A binder for this site has to solve two chemical problems at once. The surface mixes aliphatic and aromatic side chains, which favor burial, with charged and polar groups, which are costly to strip of water unless they find a partner. The target is a PH domain-containing protein from Desulfocapsaceae, possibly a single domain of it, and the binder is a nanobody. All structures and outcomes described here are model predictions, and none comes from experiment.

Target sequence: MKIFIGITQNQEEIQRLLTYQGGTKDSLTELGPFLSQEDALLWLNHLKEKIRNLEELSSMENTSKDGGWYGFTFEQI

Starting nanobody: QVQLQESGGGLVQPGGSLRLSCAASGLTSSFYSTGWFRQAPGKEREFVAMISASGRSTDYADSVKGRFTISRDNGKNTVYLQMDSLKPEDTAVYYCAASLSIRLSGRWVVIDESWGQGTQVTVSS

Predicted structure:
Amino acid sequence: MKIFIGITQNQEEIQRLLTYQGGTKDSLTELGPFLSQEDALLWLNHLKEKIRNLEELSSMENTSKDGGWYGFTFEQI
Amino acid sequence: QVQLQESGGGLVQPGGSLRLSCAASGLTSSFYSTGWFRQAPGKEREFVAMISASGRSTDYADSVKGRFTISRDNGKNTVYLQMDSLKPEDTAVYYCAASLSIRLSGRWVVIDESWGQGTQVTVSS
Repeated sequence: MKIFIGITQNQEEIQRLLTYQGGTKDSLTELGPFLSQEDALLWLNHLKEKIRNLEELSSMENTSKDGGWYGFTFEQI
Repeated sequence: QVQLQESGGGLVQPGGSLRLSCAASGLTSSFYSTGWFRQAPGKEREFVAMISASGRSTDYADSVKGRFTISRDNGKNTVYLQMDSLKPEDTAVYYCAASLSIRLSGRWVVIDESWGQGTQVTVSS
């Protein structure tokens, strides 16, 4: 069982990533908006230290310097 | 590691008000849910109130509904508990706690949890 984690400025990307990676909606965590990308990265790195079987997904849809940042996790079955 | 510091406790008359603060340092509290708990002498710690990381969801113990209001200011990494219409039974040490959880297999799993050292609230005539 693999757990995916990521941050994105586009909440709608989360649903696409969930579908693409074969994740389950019951395992989806969404968090945000963070105050900054720095805060979102702090959250992401903190979870990576605590969870061993965690794989980071990169956002492909970030376009705004001042847009909000959101975090997510989900399980792949 | 998140470190929490409570403040704002004190002595107040019945019917009075206090505002507690829970300031976070180390890591931003903006990704933690934060709650207030209290413990009177000789009693088990009990839930008082909680606020989600986003600030959009709150919950209260029945004994404090309508009298206490939890809020957060993520720009200051601080969660507040406004306590109005205080009663002698509200006397306790109040603790804030921050938790970080993710959803695994349909349930919430606590990944990290941190507690403050407590602040005394005394309601006495």

Numbering runs sequentially along each chain and follows no antibody scheme. Initially, the nanobody's CDR1 loop meets a target helix around L42, W43 and H46. Its CDR3 reaches from L47 and K50 on that helix to strand residues I3, T29 and E75 and the loop at D26. Each round mutates the nanobody and compares the result with the parent sequence, the best design up to that point.

## Round 1: D112H

D112H is predicted to bind worse. The CDR3 aspartate hydrogen-bonds to target H46, whereas histidine gives up that bond and rests against target K50. Removing an acid from beside a histidine and a lysine probably costs more than the new packing returns.

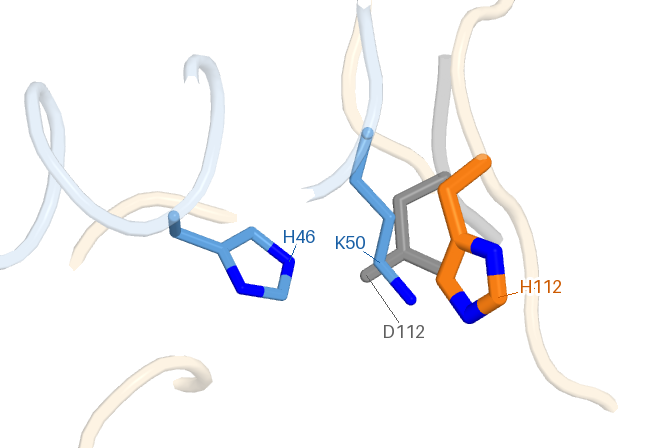
D112H near target H46 and K50, with the old side chain gray, the new one orange and target residues blue, as in all close-ups. In every panel, a dashed line is a polar contact in that particular model; the text goes by what most predictions agree on, which may be fewer bonds.

## Round 2: A53G+R103M+L104I+G106Y

A53G+R103M+L104I+G106Y is a predicted loss. In CDR3, M103 lacks the arginine's hydrogen bond to the target D26 backbone, I104 keeps target I3 but leaves E75, and neighboring S105 loses a hydrogen bond to that glutamate. Y106 gains a bond to target T24, and CDR2 position 53 stays clear of the target. The lost polar contacts may matter most, but no single mutation can be blamed.

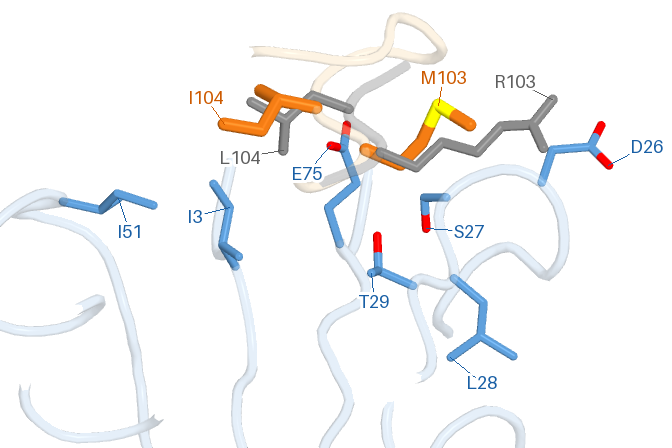
R103M and L104I with target residues including I3, D26, S27 and E75.

## Round 3: I111S

I111S is predicted to be severely damaging. In the parent sequence, this CDR3 isoleucine lies against target L47, K50 and I51; with serine, the model finds no reliable binding arrangement. A small hydroxyl side chain presumably cannot cover this largely hydrocarbon patch.

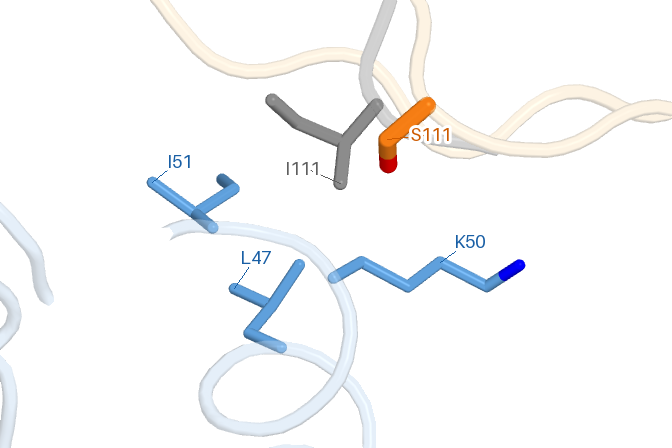
I111S beside target L47, K50 and I51.

## Round 4: F31K

With F31K, the nanobody is far less likely to bind, by the model. The CDR1 phenylalanine nestles among target L31, F34, L42 and W43, and the lysine variant cannot be placed with confidence. Burying a charge in this hydrophobic pocket is probably prohibitive.

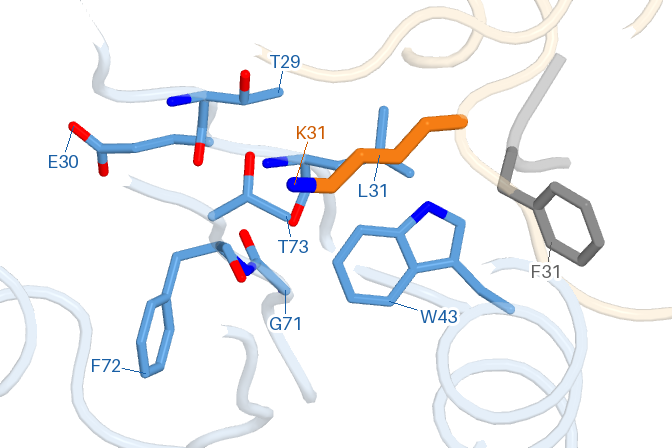
F31K laid onto the parent's pose, with target residues including T29, L31 and W43.

## Round 5: L27F+Y32R+A53L+I102T

L27F+Y32R+A53L+I102T brings a large predicted loss. Of the original residues, only CDR1 Y32 has a firm contact, a hydrogen bond to target H46. The binder's L27 and I102 only graze the target, and A53 has no steady contact. The variant yields no dependable complex, so this round cannot separate the causes.

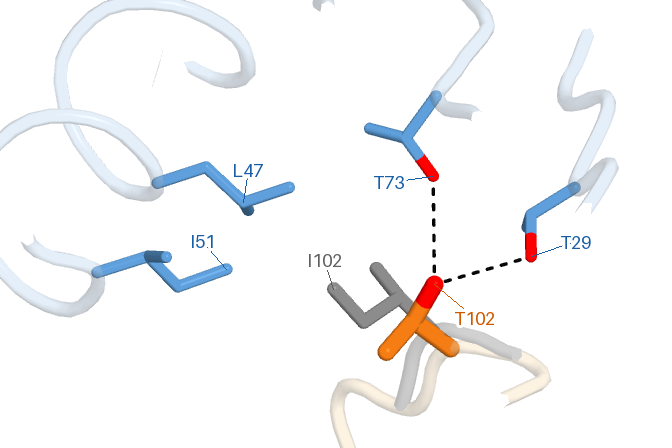
I102T among target T29, L47, I51 and T73.

## Round 6: F31W

F31W is predicted to be tolerated, with essentially no change. Tryptophan retains target F34, L42 and W43, trades L31 for H46 and hydrogen-bonds to D39, as the binder's T28 and S30 now also do. The pocket appears to accept a larger aromatic ring, although the extra bonds bring no net benefit. The parent sequence keeps phenylalanine.

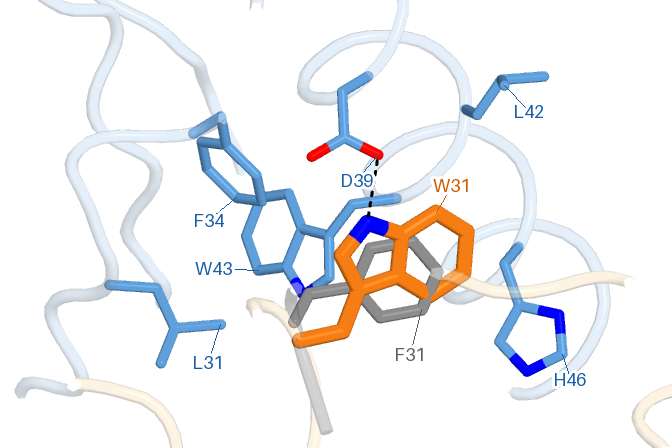
F31W with target L31, F34, D39, L42, W43 and H46.

## Round 7: I102T

I102T alone is predicted to bind much worse. The CDR3 isoleucine only brushes target T29, L47, I51 and T73, yet threonine leaves the model unsure where the nanobody sits. This mutation would thus suffice to explain round 5. Light contacts may understate a side chain that fills a nonpolar space between helix and strands.

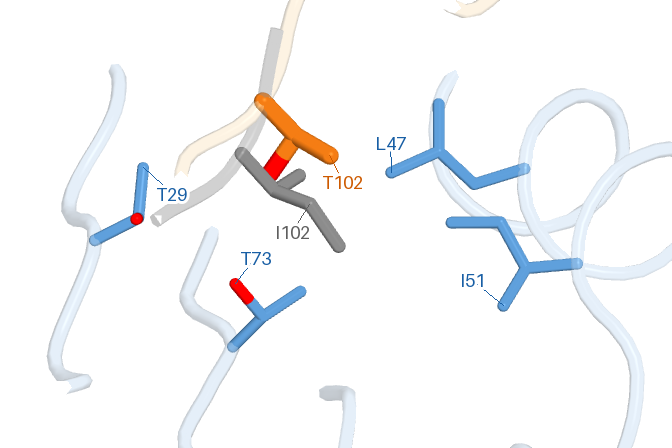
I102T with target T29, L47, I51 and T73.

## Round 8: R103G

R103G is strongly damaging in the prediction. The CDR3 arginine packs along target D26 and S27 and hydrogen-bonds to the D26 backbone, while its own backbone bonds to target T29. With glycine, no credible complex emerges. Losing the side chain and loosening the loop could both contribute.

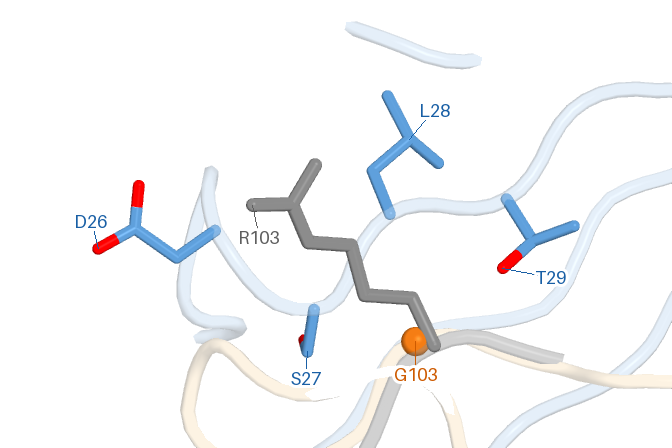
R103G next to target D26, S27, L28 and T29.

## Round 9: I102K

The model makes I102K much less likely to bind. The isoleucine's light contacts around target L47 and I51 give way to an uncertain placement of the whole nanobody. As with threonine, a more polar residue seems ill suited here, and nearby target K50 may also repel the added charge.

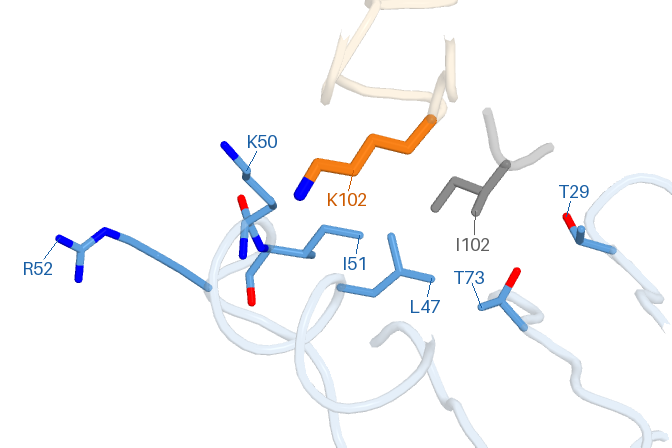
I102K laid onto the parent's pose, with target residues including L47, K50, I51 and R52.

## Round 10: I102V

I102V is a predicted loss, though milder than with threonine or lysine. Valine packs against target L47, but the binder's L104 comes away from target I3. Since valine and threonine are similar in shape, the comparison suggests that nonpolar character matters most, while isoleucine's additional carbon improves the fit.

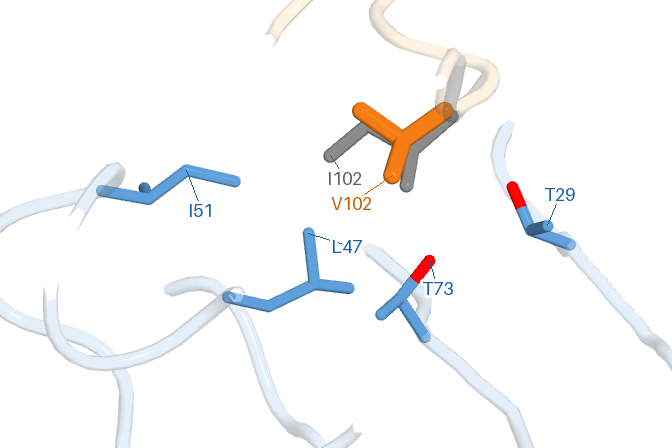
I102V with target T29, L47, I51 and T73.

## Round 11: S30R

S30R leaves predicted binding about where it was. The CDR1 serine hardly reaches target D39, whereas arginine forms a salt bridge with it. The binder's F31 and Y32 add packing, but its D112 loses the bond to target H46. These changes may cancel, and an exposed salt bridge is often worth little. The mutation is not retained.

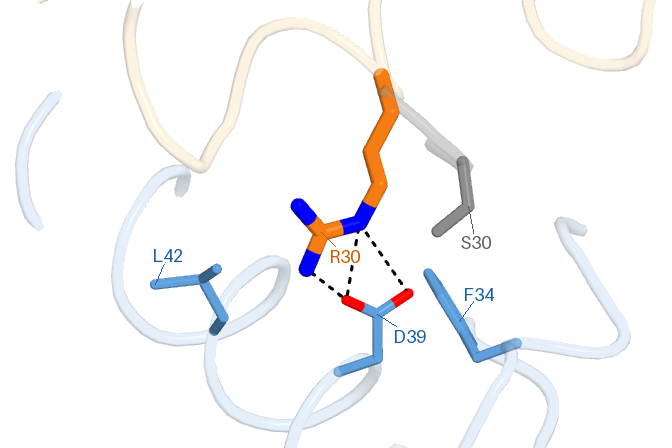
S30R near target F34, D39 and L42.

## Round 12: T28P

T28P is predicted to be advantageous and enters the parent sequence. Threonine only skims target D39, while proline packs against both D39 and L42. The binder's F31 also gains contact with target D39, although its Y32 loses the bond to target H46. The proline ring plausibly supplies a nonpolar surface and stiffens CDR1 against the helix.

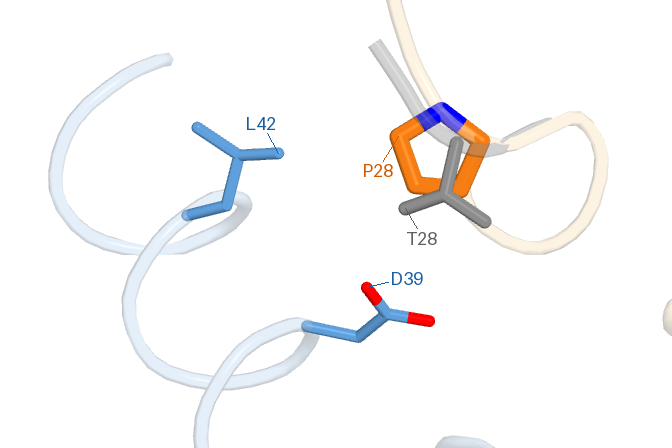
T28P against target D39 and L42.

## Round 13: P28K

P28K is predicted to bind worse than its proline parent. Lysine still touches target D39, without a salt bridge, and loses L42. The binder's Y32 regains its bond to target H46, while its I102 slips off target T29. Shape and rigidity appear more useful at this position than a complementary charge.

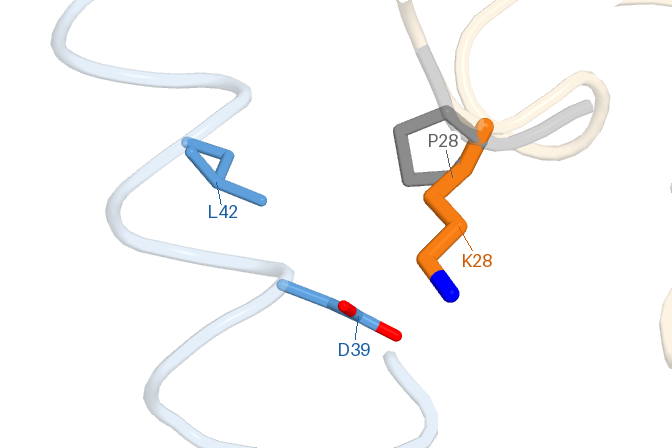
P28K with target D39 and L42.

## Round 14: D112E

D112E gives a predicted gain and is carried forward. Glutamate hydrogen-bonds to target H46 just as aspartate does, and the binder's I102 loses its packing on target T29, so the contacts do not explain the improvement. The longer side chain may simply hold the acid in a more comfortable position.

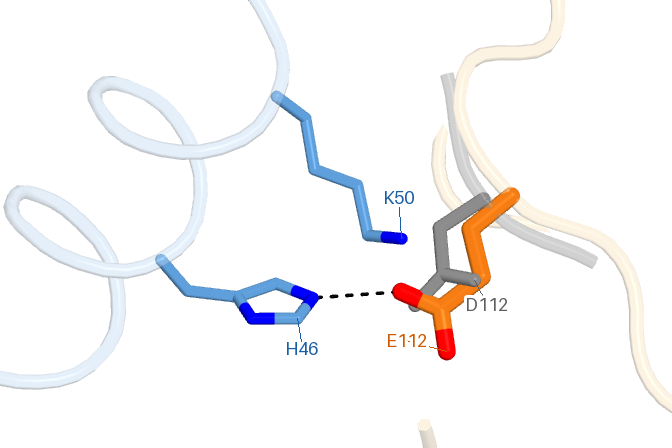
D112E beside target H46 and K50.

## Round 15: S29I+S54N+S101R+I111F

S29I+S54N+S101R+I111F is more likely to bind, by the model, and all four mutations join the parent sequence. In CDR2, N54 makes a new hydrogen bond to the target E30 backbone. F111 keeps target I51 but not L47 or K50, while the binder's I102 now packs against target T29, L47 and T73. I29 stays off the target, and R101, like the serine before it, only grazes target T29. The gain may reflect a better-seated CDR3 or the new bond, and it cannot be assigned to one mutation.

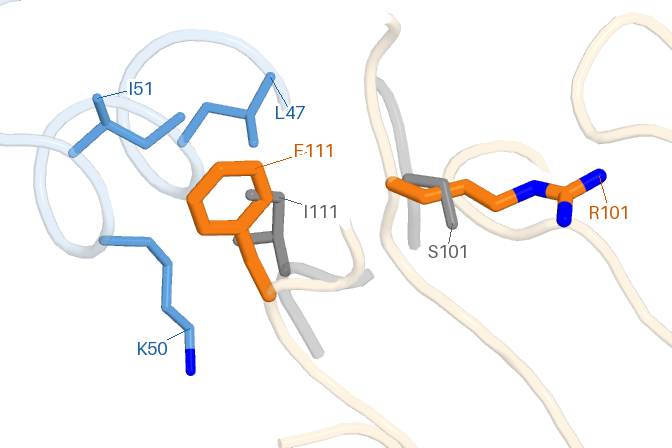
I111F and S101R with target L47, K50 and I51.

## Round 16: T34V

T34V is neutral in the prediction and is not kept. Neither side chain at this CDR1 position has steady contact with the target, and the binder's F31 merely exchanges target D39 for H46. Little effect is expected from a similarly shaped residue outside the interface.

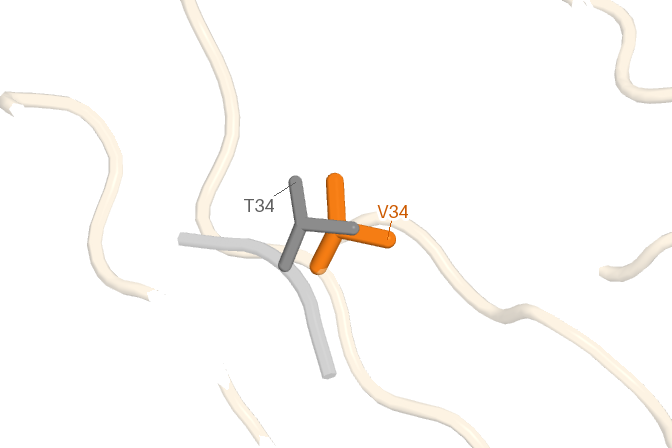
T34V, with no target residue close enough to be drawn.

## Round 17: F31M

F31M is predicted to be damaging. Methionine keeps target W43 and reaches H46 but gives up F34, D39 and L42. The binder's L27 and I102 also lose their packing on target L42 and L47, respectively. Given that tryptophan is tolerated, the pocket seems to prefer a broad aromatic ring to a flexible nonpolar chain.

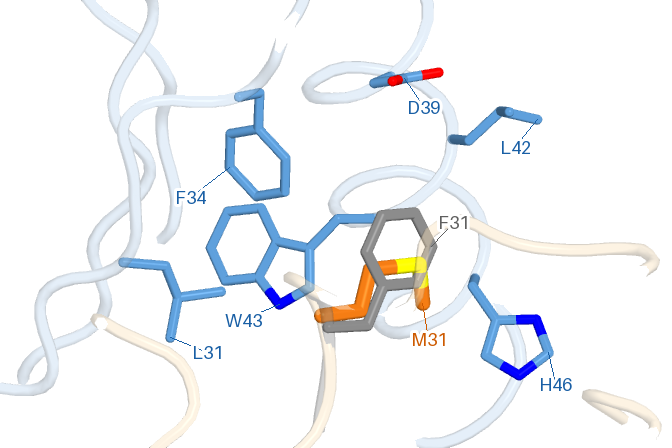
F31M with target L31, F34, D39, L42, W43 and H46.

## Round 18: S30V+L100I+I102T+R103H

For S30V+L100I+I102T+R103H, the model predicts weaker binding. V30 gains packing on target G32 and F34, and I100 preserves the contact with target L47. However, T102 retreats from target L47 and I51, and H103 keeps the bond to the target D26 backbone but loses S27 and T29. The binder's N54 also loses its hydrogen bond. Round 7 makes I102T a likely contributor, although a complex is still modelled in this background.

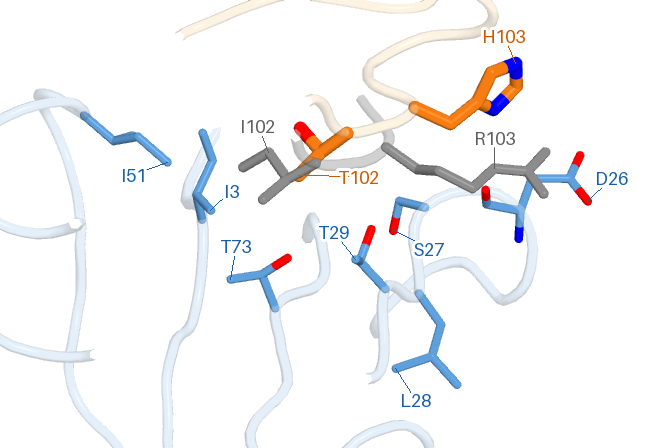
R103H and I102T with target residues including D26, S27, T29, I51 and T73.

## Round 19: I102L+R103H+L104H+F111A

I102L+R103H+L104H+F111A is predicted to bind far worse. L102 retains target T29 and T73 but leaves L47 and I51, while H103 and A111 have no steady contact at all. H104 adds hydrogen bonds to target T73 and E75, and the binder's V109 and V110 move onto target I51 and L47. CDR3 apparently rearranges without making up for its lost anchors, although the individual effects remain unresolved.

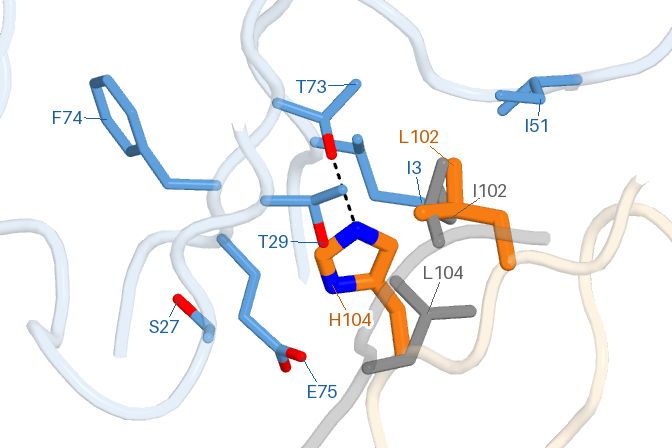
L104H and I102L with target residues including I3, T29, T73, F74 and E75.

## What the predictions favor

The best design comes from round 15. It carries T28P+S29I+S54N+S101R+I111F+D112E and is predicted, with a confidently modelled interface, to bind far better than the starting nanobody.

Final nanobody: QVQLQESGGGLVQPGGSLRLSCAASGLPISFYSTGWFRQAPGKEREFVAMISANGRSTDYADSVKGRFTISRDNGKNTVYLQMDSLKPEDTAVYYCAASLRIRLSGRWVVFEESWGQGTQVTVSS

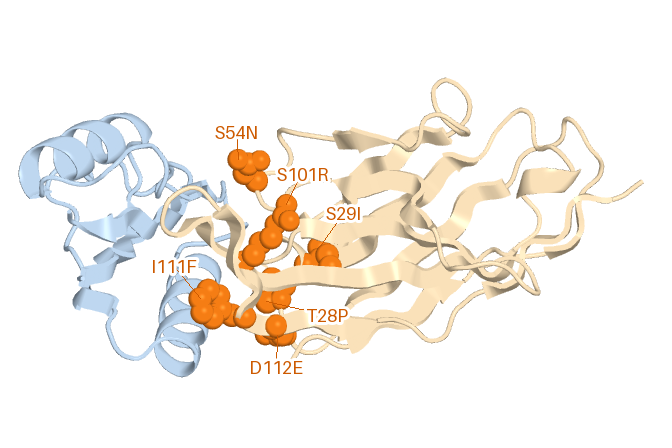
The whole final complex, with the target pale blue, the binder pale orange and side chains that differ from the start shown as orange spheres.

The predictions favor hydrophobic anchors in both CDR1 and CDR3. Binder position 31 needs an aromatic ring, phenylalanine or tryptophan, against target F34, L42 and W43, with proline at position 28 covering target D39 and L42. Isoleucine is the best residue tried at position 102, between target T29, L47, I51 and T73. Position 111 suits a bulky nonpolar side chain on target I51.

Around these anchors, the model favors arginine at binder position 103 along the target D26 loop, and an acid at 112, preferably glutamate. In the final design, that glutamate both hydrogen-bonds to target H46 and forms a salt bridge with K50. The binder's L104 and S105 at target I3 and E75, and its N54 at the target E30 backbone, complete the main contacts, though none is tested alone.

The changes to avoid, by these predictions, are lysine at binder positions 31 and 102, small polar residues at 102 and 111, glycine at 103, and loss of the acid at 112. Added hydrogen bonds or salt bridges to target D39 bring no net predicted gain, and a lightly touching residue should not be assumed dispensable.